# Point mutations in a minibinder against a PTS sugar transporter subunit IIA

The target is the PTS sugar transporter subunit IIA from *Breznakia pachnodae*, possibly a single domain of it.

Target sequence: MALIEKELICLNKEYKDKYQVIKELSLLAKDCDKVSDVEDYENTVLQREEEFSTAIGCLSAVPHGECDSVKEPFIIFSRATQSFKWDEIDVQMIFMIGLPLKNSAEIHMRILNNIAVNLTDEDFRNALLTSTNEKEIFDILQMIDK

Starting design, a minibinder of 81 residues: SKELEEAIKTVEEGIEAYPEHAADKELAELFNELKKLSKAPVVFRIVMNFLVSQGGKDLEIFKEFLKDRLEKLEEKKKEKQ

This is the structural model for those sequences.
Amino acid sequence: MALIEKELICLNKEYKDKYQVIKELSLLAKDCDKVSDVEDYENTVLQREEEFSTAIGCLSAVPHGECDSVKEPFIIFSRATQSFKWDEIDVQMIFMIGLPLKNSAEIHMRILNNIAVNLTDEDFRNALLTSTNEKEIFDILQMIDK
Amino acid sequence: SKELEEAIKTVEEGIEAYPEHAADKELAELFNELKKLSKAPVVFRIVMNFLVSQGGKDLEIFKEFLKDRLEKLEEKKKEKQ
């Protein structure tokens, strides 16, 4: 299974805060059979978020958690129709990451470094922020799985 | 910029919180190289996020993270030449 599947792409959302994002995307992960226990996953992501904000600039946040409810790594991409405050940072794009509890350091490293490289690319950011074509979004996101 | 300086300072303070990391010369060299090659705050915020989630628990994994980061920056530079 690829890290990013078409069912894990969620556009045109209206989000008020990070708690709504984490709750809604945890439910999507459950609905797509990526987590076995949605409350365990949601709480794990919330606990990690409390340690240090996962808003990273470039209108982006990377909420994530390592928990036993995740058997295989996954990424959910979501885009809000307008930016909203995630702590003190404007966010419009969310890369929510699910990781198994053990042996996830290498895949976590690859995902975060690939997101960072691509977010410094203005064409990558603009395409993800503005495209209305889900296939185009899906193809662009494959850059993160390299 | 003030945003970049703050992002870098946050990582530096995070590294200092782990005695083994703070004492490691190779880590210091890797982070100094990253500061020379990147002026994007998002890069350092990603570094801090990895330190919190994985890298604080394992110095060698954190060094591998920085090496991978530097390698990706070098690849991006070649693509623009």
């Amino acid at each position: 299974m690829a890290l990013i599947e078409k069912e894990l792409i969620c556009l045109n959302k209206e989000y008020k805060d990070k708690y709504q994002v984490i709750k809604e995307l945890s439910l999507l992960a459950k609905d797509c059979d990526k987590v076995s226990d949605v409350e365990d996953y949601e709480n794990t992501v919330l606990q990690r978020e409390e340690e240090f904000s996962t808003a990273i600039g470039c209108l982006s946040a990377v909420p994530h958690g390592e928990c036993d409810s995740v058997k295989e790594p996954f990424i959910i991409f979501s885009r809000a129709t307008q930016s909203f405050k995630w702590d003190e940072i404007d966010v419009q794009m969310i890369f929510m990451i699910g990781l198994p509890l053990k042996n996830s350091a290498e895949i976590h490293m690859r995902i975060l470094n690939n997101i960072a490289v691509n977010l410094t690319d203005e064409d990558f950011r603009n395409a993800l922020l503005t495209s209305t074509n889900e296939k185009e979004i899906f193809d662009i996101l494959q850059m993160i799985d390299k | 910029s003030k945003e970049l300086e703050e992002a870098i300072k946050t990582v530096e303070e995070g590294i200092e919180a782990y005695p083994e990391h703070a004492a490691d010369k190779e880590l210091a060299e890797l982070f100094n190289e990253l500061k020379k090659l990147s002026k994007a705050p998002v890069v350092f915020r990603i570094v801090m996020n990895f330190l919190v989630s994985q890298g604080g628990k394992d110095l060698e994994i954190f060094k591998e993270f920085l090496k991978d980061r530097l390698e990706k920056l070098e690849e991006k530079k070649k693509e623009k030449q």

Every structure and every binding outcome described here was computed, and none was measured.

1. The first mutation, S53N, was made in the starting design, which served as the first incumbent. S53 lies on the binder's helix 4, where its side chain hydrogen-bonded to the target's R48 and H64. The mutation was predicted to weaken binding severely, so the incumbent kept its serine. In the model, N53 lost both partners and instead hydrogen-bonded to and packed against the target's H108, while the binder's neighboring Q54 gave up its own hydrogen bond to H108. Asparagine is also polar, so the likely problem was its larger size, which seems to have disturbed a close-fitting polar cluster.

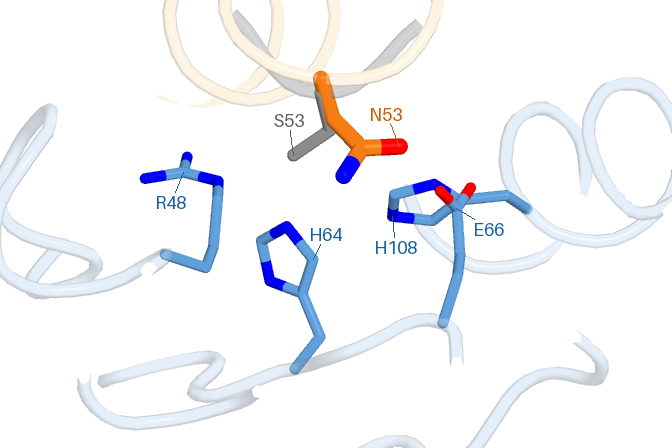
S53N on the binder, with the old side chain in gray, the new one in orange and the target's R48, H64, E66 and H108 in blue. Here and below, any dashes link polar atoms that lie close in one sampled model; some don't hold up in repeat predictions, and the text doesn't count them.

2. The next mutation was K72L, on helix 5 of the binder. K72 had lain against the target's N113, N114 and V117. The design was predicted to bind about as well as the incumbent, which therefore stayed unchanged. L72 touched only N113, though the binder's E64 now made contact with the target's M109. Leucine is shorter than lysine and uncharged, which may explain the narrower reach, but the contacts do not show why the balance came out even.

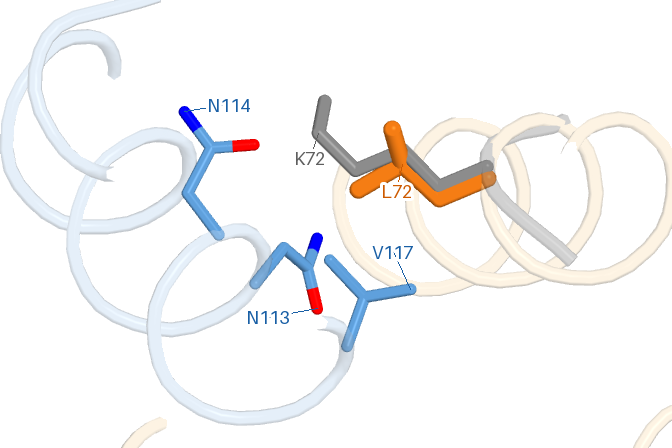
K72L on the binder, beside the target's N113, N114 and V117.

3. F50Y added a hydroxyl group to a phenylalanine on helix 4. F50 had packed against the target's H108, M109 and L112. The predicted binding hardly moved, and F50 was retained. Y50 kept all three contacts and gained a side-chain hydrogen bond to the backbone of the target's A105. Tyrosine is nearly the same size and shape as phenylalanine, so it probably filled the same space, with the extra hydrogen bond bringing no clear predicted gain.

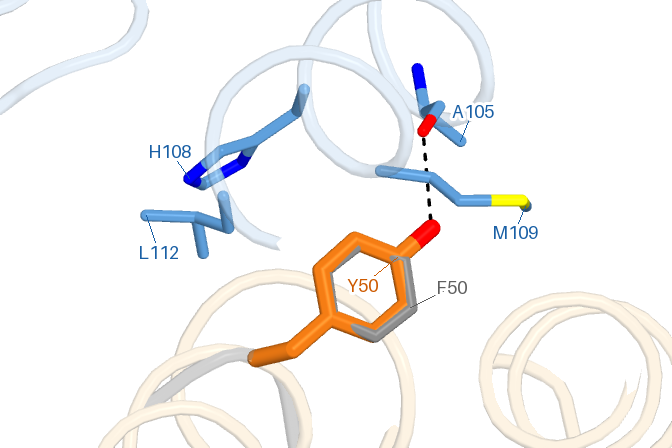
F50Y on the binder, beside the target's A105, H108, M109 and L112.

4. F65V shortened a side chain on helix 5. F65 had packed against the target's M109 and N113, and its backbone hydrogen-bonded to N113. The modelled interface deteriorated, and the mutation was dropped. V65 still touched M109 and kept the backbone hydrogen bond, but its side chain no longer packed against N113. Some neighbors gained contacts, among them the binder's L73 with the target's V117, yet these evidently did not compensate. The likely reason is lost bulk: valine is much smaller than phenylalanine and covers less nonpolar surface.

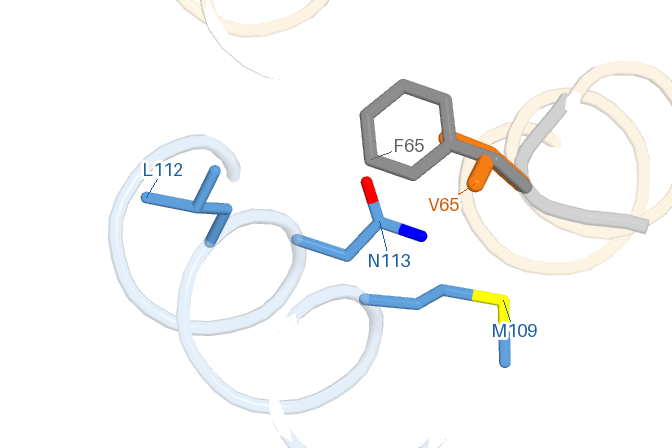
F65V on the binder, beside the target's M109, L112 and N113.

5. M48R exchanged a nonpolar side chain on helix 4 for a charged one. M48 had rested against a single target residue, F52. The design ranked level with the incumbent in the predictions, and M48 remained. The new arginine packed against the same phenylalanine. Arginine has a long carbon chain beneath its charged end, which may be why it could stand in for methionine here.

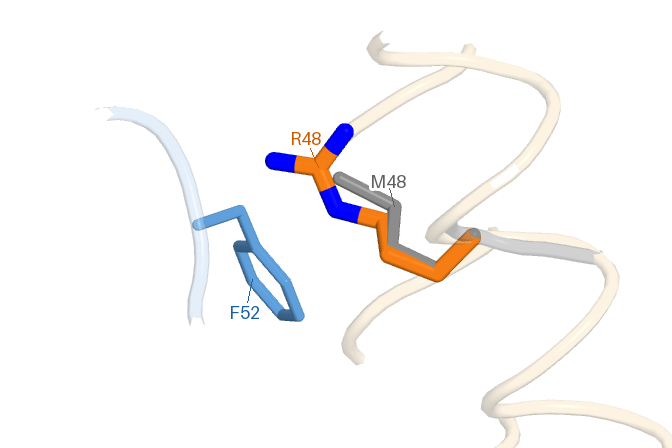
M48R on the binder, beside the target's F52.

6. R45F went the other way, from charged to aromatic, also on helix 4. R45 had packed against the target's I56. No real change in binding was predicted, and the arginine stayed in the incumbent. F45 met the same isoleucine and no other target residue. A phenylalanine might be expected to suit a nonpolar partner better, but with only one contact before and after, any benefit was probably small.

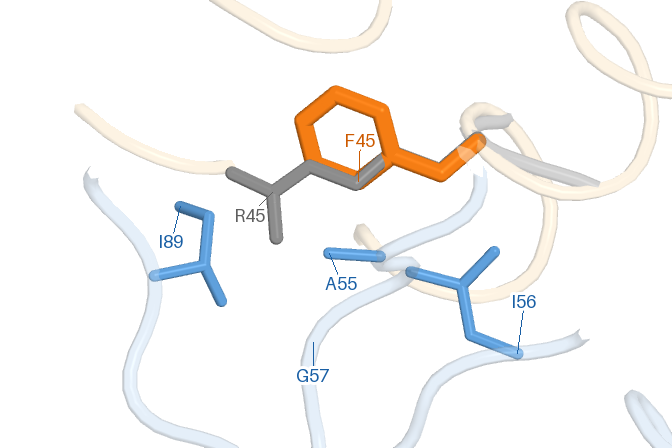
R45F on the binder, beside the target's A55, I56, G57 and I89.

7. A40H enlarged a residue in the loop before helix 4. A40 had come only marginally close to the target's T120. Predicted binding was essentially unaltered, and the incumbent kept its alanine. H40 did pack against T120, so the model gained a contact without a matching gain in predicted binding. One added contact with a small polar residue was perhaps worth little.

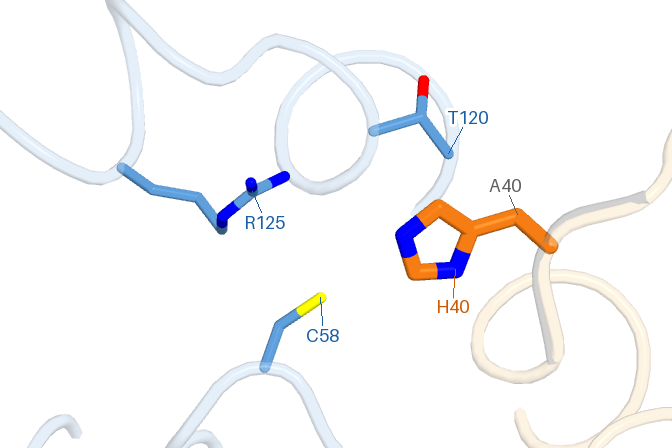
A40H on the binder, beside the target's C58, T120 and R125.

8. R45M returned to position 45 with a flexible nonpolar side chain in place of the arginine that packed against the target's I56. It was predicted to bind about equally well, and again R45 was retained. M45 touched both I56 and F52 of the target. Meanwhile the binder's N49 lost its side-chain hydrogen bond to the backbone of the target's S53 and its packing against T54. The new nonpolar contact may have been offset by these losses.

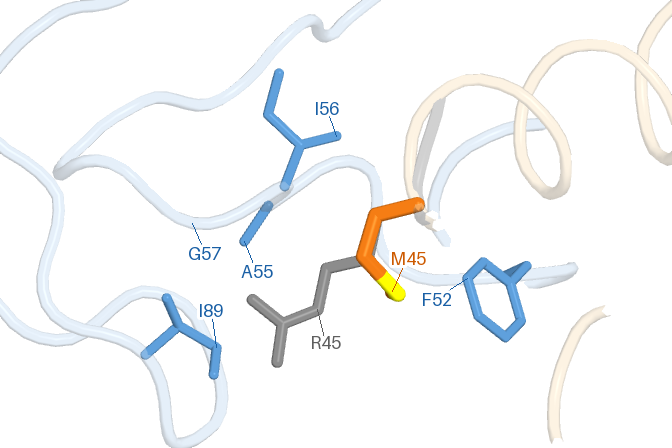
R45M on the binder, beside the target's F52, A55, I56, G57 and I89.

9. F50W placed the largest aromatic side chain where F50 packed against the target's H108, M109 and L112. This design ranked worse in the predictions, so F50 stayed. W50 kept those contacts and added A105, but the binder's Q54 lost its hydrogen bond to H108 and its I61 lost contact with A105. Tyrosine had been tolerated at this position, so the likely fault was the bulk of tryptophan, not aromatic character, with the wider ring system crowding its neighbors.

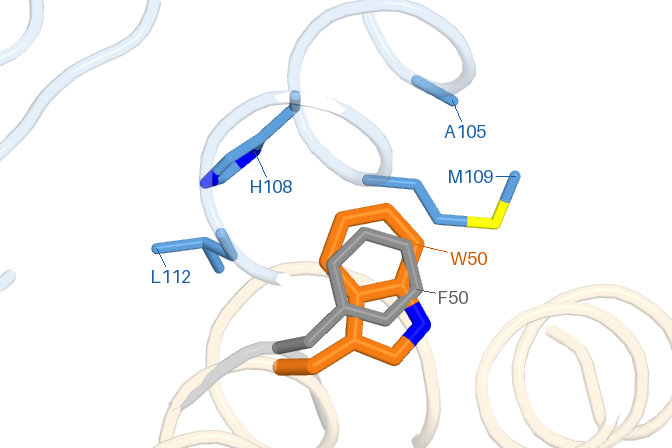
F50W on the binder, beside the target's A105, H108, M109 and L112.

10. K72F put an aromatic ring on helix 5, where K72 had packed against the target's N113, N114 and V117. The mutation was predicted to diminish binding and was not kept. F72 touched only V117. Around it, the binder's D68 lost its hydrogen bond to N113, and R69 lost both its hydrogen bond to the backbone of N113 and its packing against V117. Since the slimmer leucine had been neutral here, the bulky ring probably upset the neighboring contacts.

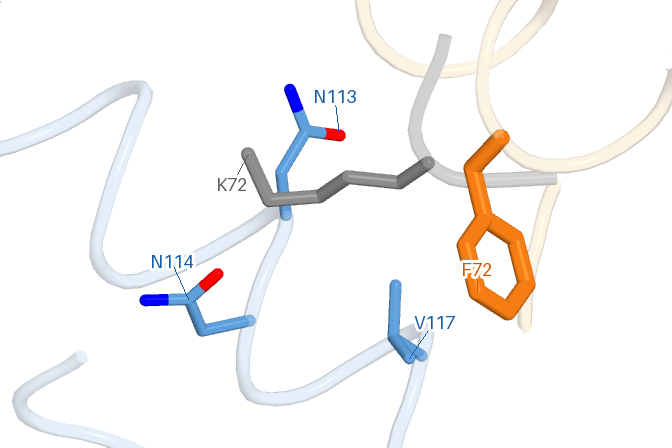
K72F on the binder, beside the target's N113, N114 and V117.

11. E64D shortened an acidic side chain on helix 5. E64 had stood near the target's E106, an unfavorable pairing of like charges. The prediction gave no meaningful difference, and the glutamate remained. D64 was no longer listed near E106 and came only marginally close to the target's M109. Moving one negative charge away from another should help in principle, but here the effect was apparently too small to matter.

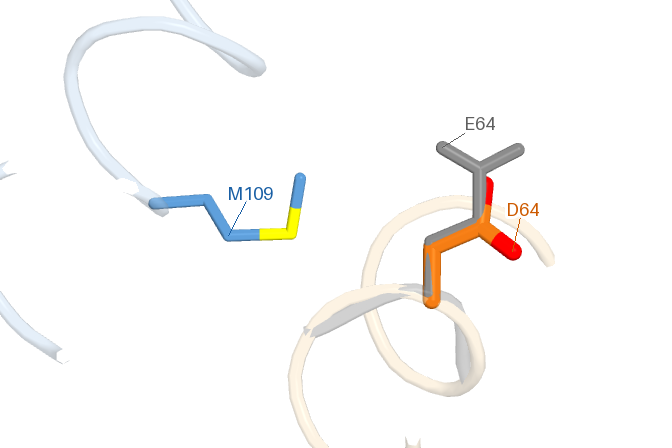
E64D on the binder, beside the target's M109.

12. F65K replaced the phenylalanine that packed against the target's M109 and N113 with a lysine. Binding was predicted to fall drastically, and F65 was kept. K65 still touched M109 but lost both the packing and the backbone hydrogen bond to N113. Elsewhere, the binder's N49 lost its hydrogen bond to the backbone of the target's S53. Valine had also been unfavorable here, though less so, which suggests that the position needs a large nonpolar side chain and that a charge suits it even less than a small one.

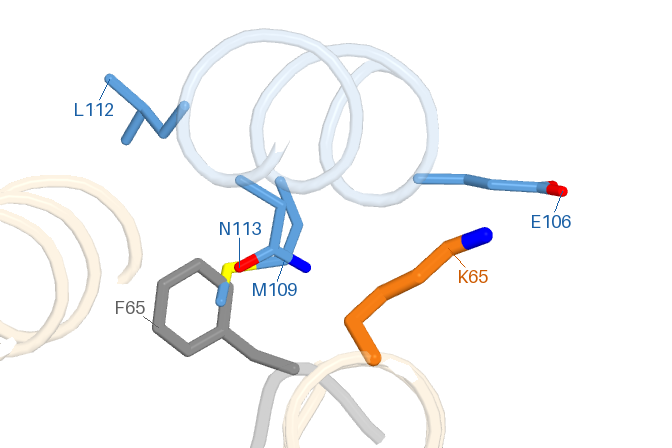
F65K on the binder, beside the target's E106, M109, L112 and N113.

13. K57R kept the positive charge at the end of helix 4. K57 had only just approached the target's E66. The design was predicted to match the incumbent, and K57 stayed. In the model, R57 formed a salt bridge with E66. The charges are complementary, but the modelled pairing brought no visible benefit, perhaps because such a bridge is worth little when exposed to water.

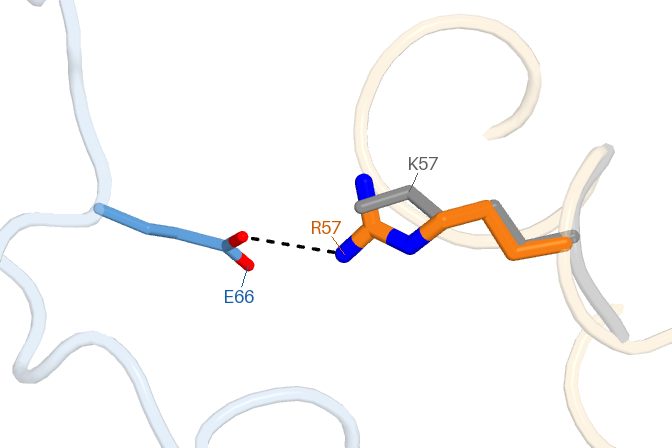
K57R on the binder, beside the target's E66.

14. A40M tried a longer, nonpolar side chain at the loop position where A40 had only skirted the target's T120. Predicted binding again stayed about where it was, and so did the alanine. M40 packed against T120, just as histidine had. Two quite different side chains thus reached the same residue to no predicted advantage, which suggests that this spot contributes little.

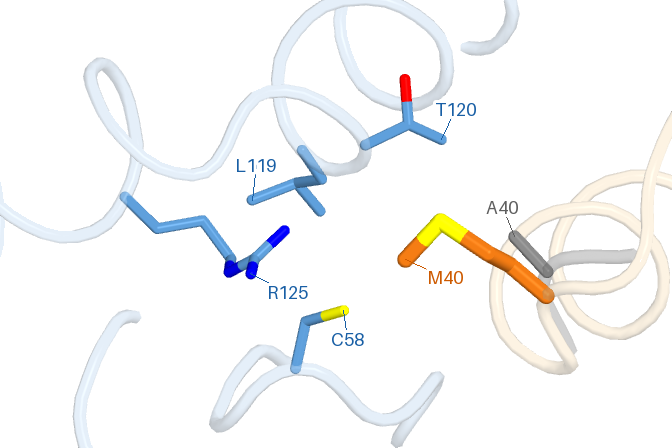
A40M on the binder, beside the target's C58, L119, T120 and R125.

15. R69Y changed a charged residue on helix 5 to an aromatic one. R69 had packed against the target's N113 and V117, and its side chain hydrogen-bonded to the backbone of N113. The mutation was predicted to strengthen binding, and the design carrying it became the new incumbent. Y69 gave up the hydrogen bond but packed against A116 as well as N113 and V117. A less polar side chain probably suits A116 and V117 better than a charged one, although contacts of the binder's Q54, K72 and L73 shifted too.

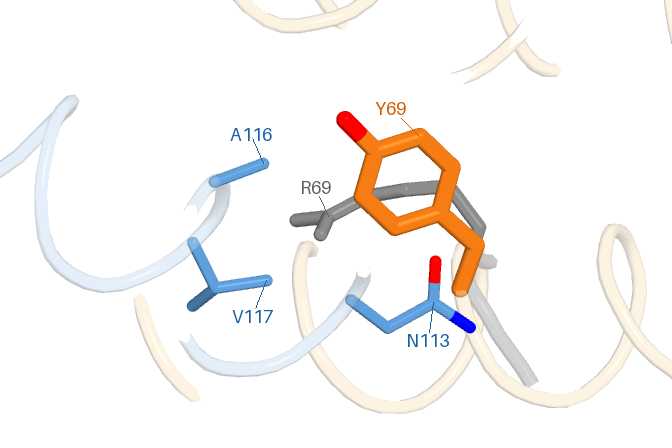
R69Y on the binder, beside the target's N113, A116 and V117.

16. K76Y was added to the incumbent, which now carried Y69. K76, further along helix 5, had packed against the target's V117 and D121 and formed a salt bridge with D121. The modelled interface improved again, and R69Y/K76Y became the incumbent. Y76 packed against the same two residues and replaced the salt bridge with a hydrogen bond to D121. The likely advantage is that tyrosine offers an aromatic surface to V117 while keeping a polar link to D121.

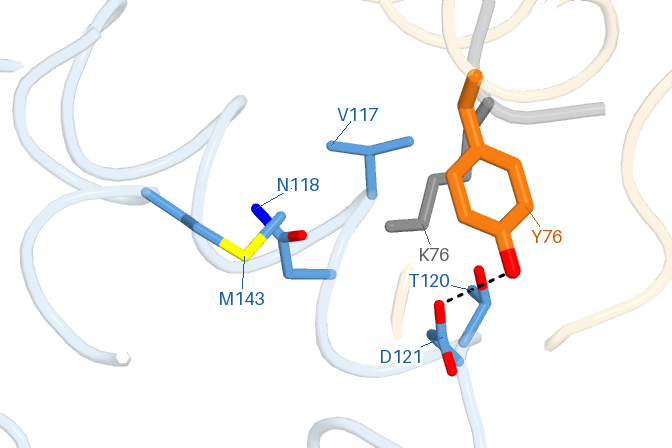
K76Y on the binder, beside the target's V117, N118, T120, D121 and M143.

17. R45V tested a short, branched side chain where R45 packed against the target's I56. The design ranked worse in the predictions, and R45 stayed. V45 still touched I56, but the binder's V42 lost contact with the target's L119, I46 lost I115, and Y76 lost its hydrogen bond to D121. Phenylalanine and methionine had both been neutral here, so the small size of valine is a more likely cause than the loss of charge.

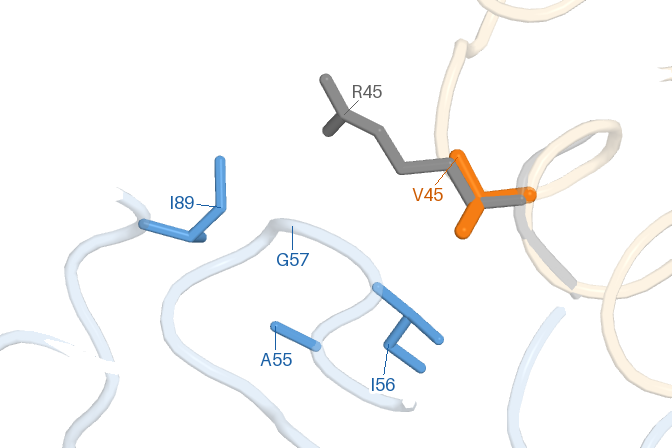
R45V on the binder, beside the target's A55, I56, G57 and I89.

18. N49F replaced a polar residue on helix 4. The side chain of N49 had hydrogen-bonded to the target's R48 and to the backbone of S53, its backbone had also hydrogen-bonded to R48, and it had packed against T54. The mutation was predicted to weaken binding very strongly and was rejected. F49 packed against the target's T54, V62, H64 and L112, but every one of those hydrogen bonds was gone. Phenylalanine has no polar group in its side chain to replace them, and the added packing evidently did not make up for that.

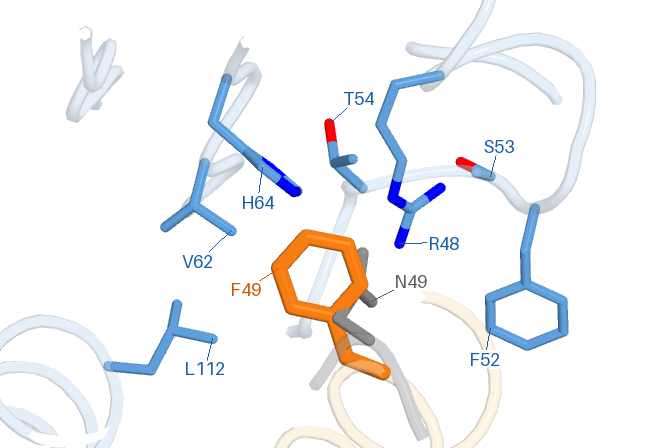
N49F on the binder, beside the target's R48, F52, S53, T54, V62, H64 and L112.

19. Y69L revisited position 69, where Y69 packed against the target's N113, A116 and V117. The change was predicted to make little difference, and the incumbent kept its tyrosine. L69 itself touched only N113, while the binder's L73 gained contact with V117 and I46 lost I115. Because leucine did about as well, the position probably favors a largely nonpolar side chain without strictly needing an aromatic ring.

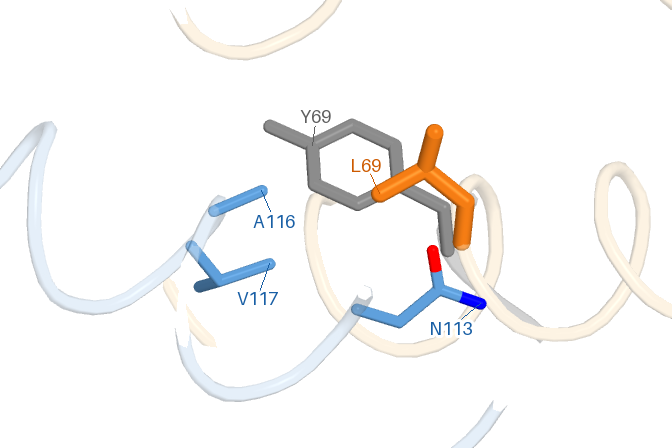
Y69L on the binder, beside the target's N113, A116 and V117.

The best design overall was therefore the starting design with R69Y/K76Y, predicted to bind far better than the start.

Final design: SKELEEAIKTVEEGIEAYPEHAADKELAELFNELKKLSKAPVVFRIVMNFLVSQGGKDLEIFKEFLKDYLEKLEEYKKEKQ

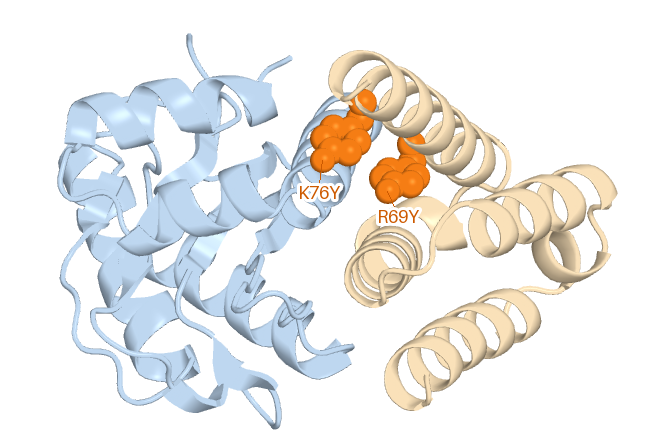
The whole final complex, with the target in pale blue, the binder in pale orange and the side chains that differ from the start as orange spheres.

**What this target wants from a binder**

The predictions favor two helices that do different work. On helix 4, positions 49 and 53 appear to carry the polar part of the interface. They favor the small hydrogen-bonding residues already present, asparagine and serine, which engage the target's R48, H64 and the backbone of S53. Replacing either with a bulkier residue was predicted to be very costly, even when new contacts formed.

Between the helices, the target's H108, M109, L112 and N113 favor aromatic residues of moderate size. Position 50 accepted phenylalanine or tyrosine but not tryptophan, and position 65 favored phenylalanine over both valine and lysine.

Further along helix 5, the predictions favor tyrosine at positions 69 and 76, facing A116, V117 and D121 of the target. Leucine looked equally good at 69, whereas 76 was tested with tyrosine alone. Position 72, between them, tolerated lysine or leucine but not phenylalanine, so aromatic residues are not welcome everywhere on this face.

Other positions were more forgiving. Position 45 accepted arginine, phenylalanine or methionine but not the shorter valine, and the changes tried at 40, 48, 57 and 64 made little predicted difference. The broad advice is to protect the hydrogen bonds of helix 4, keep the aromatic residues at 50 and 65, and look for gains along helix 5. A new contact in a model is not by itself a sign of stronger predicted binding.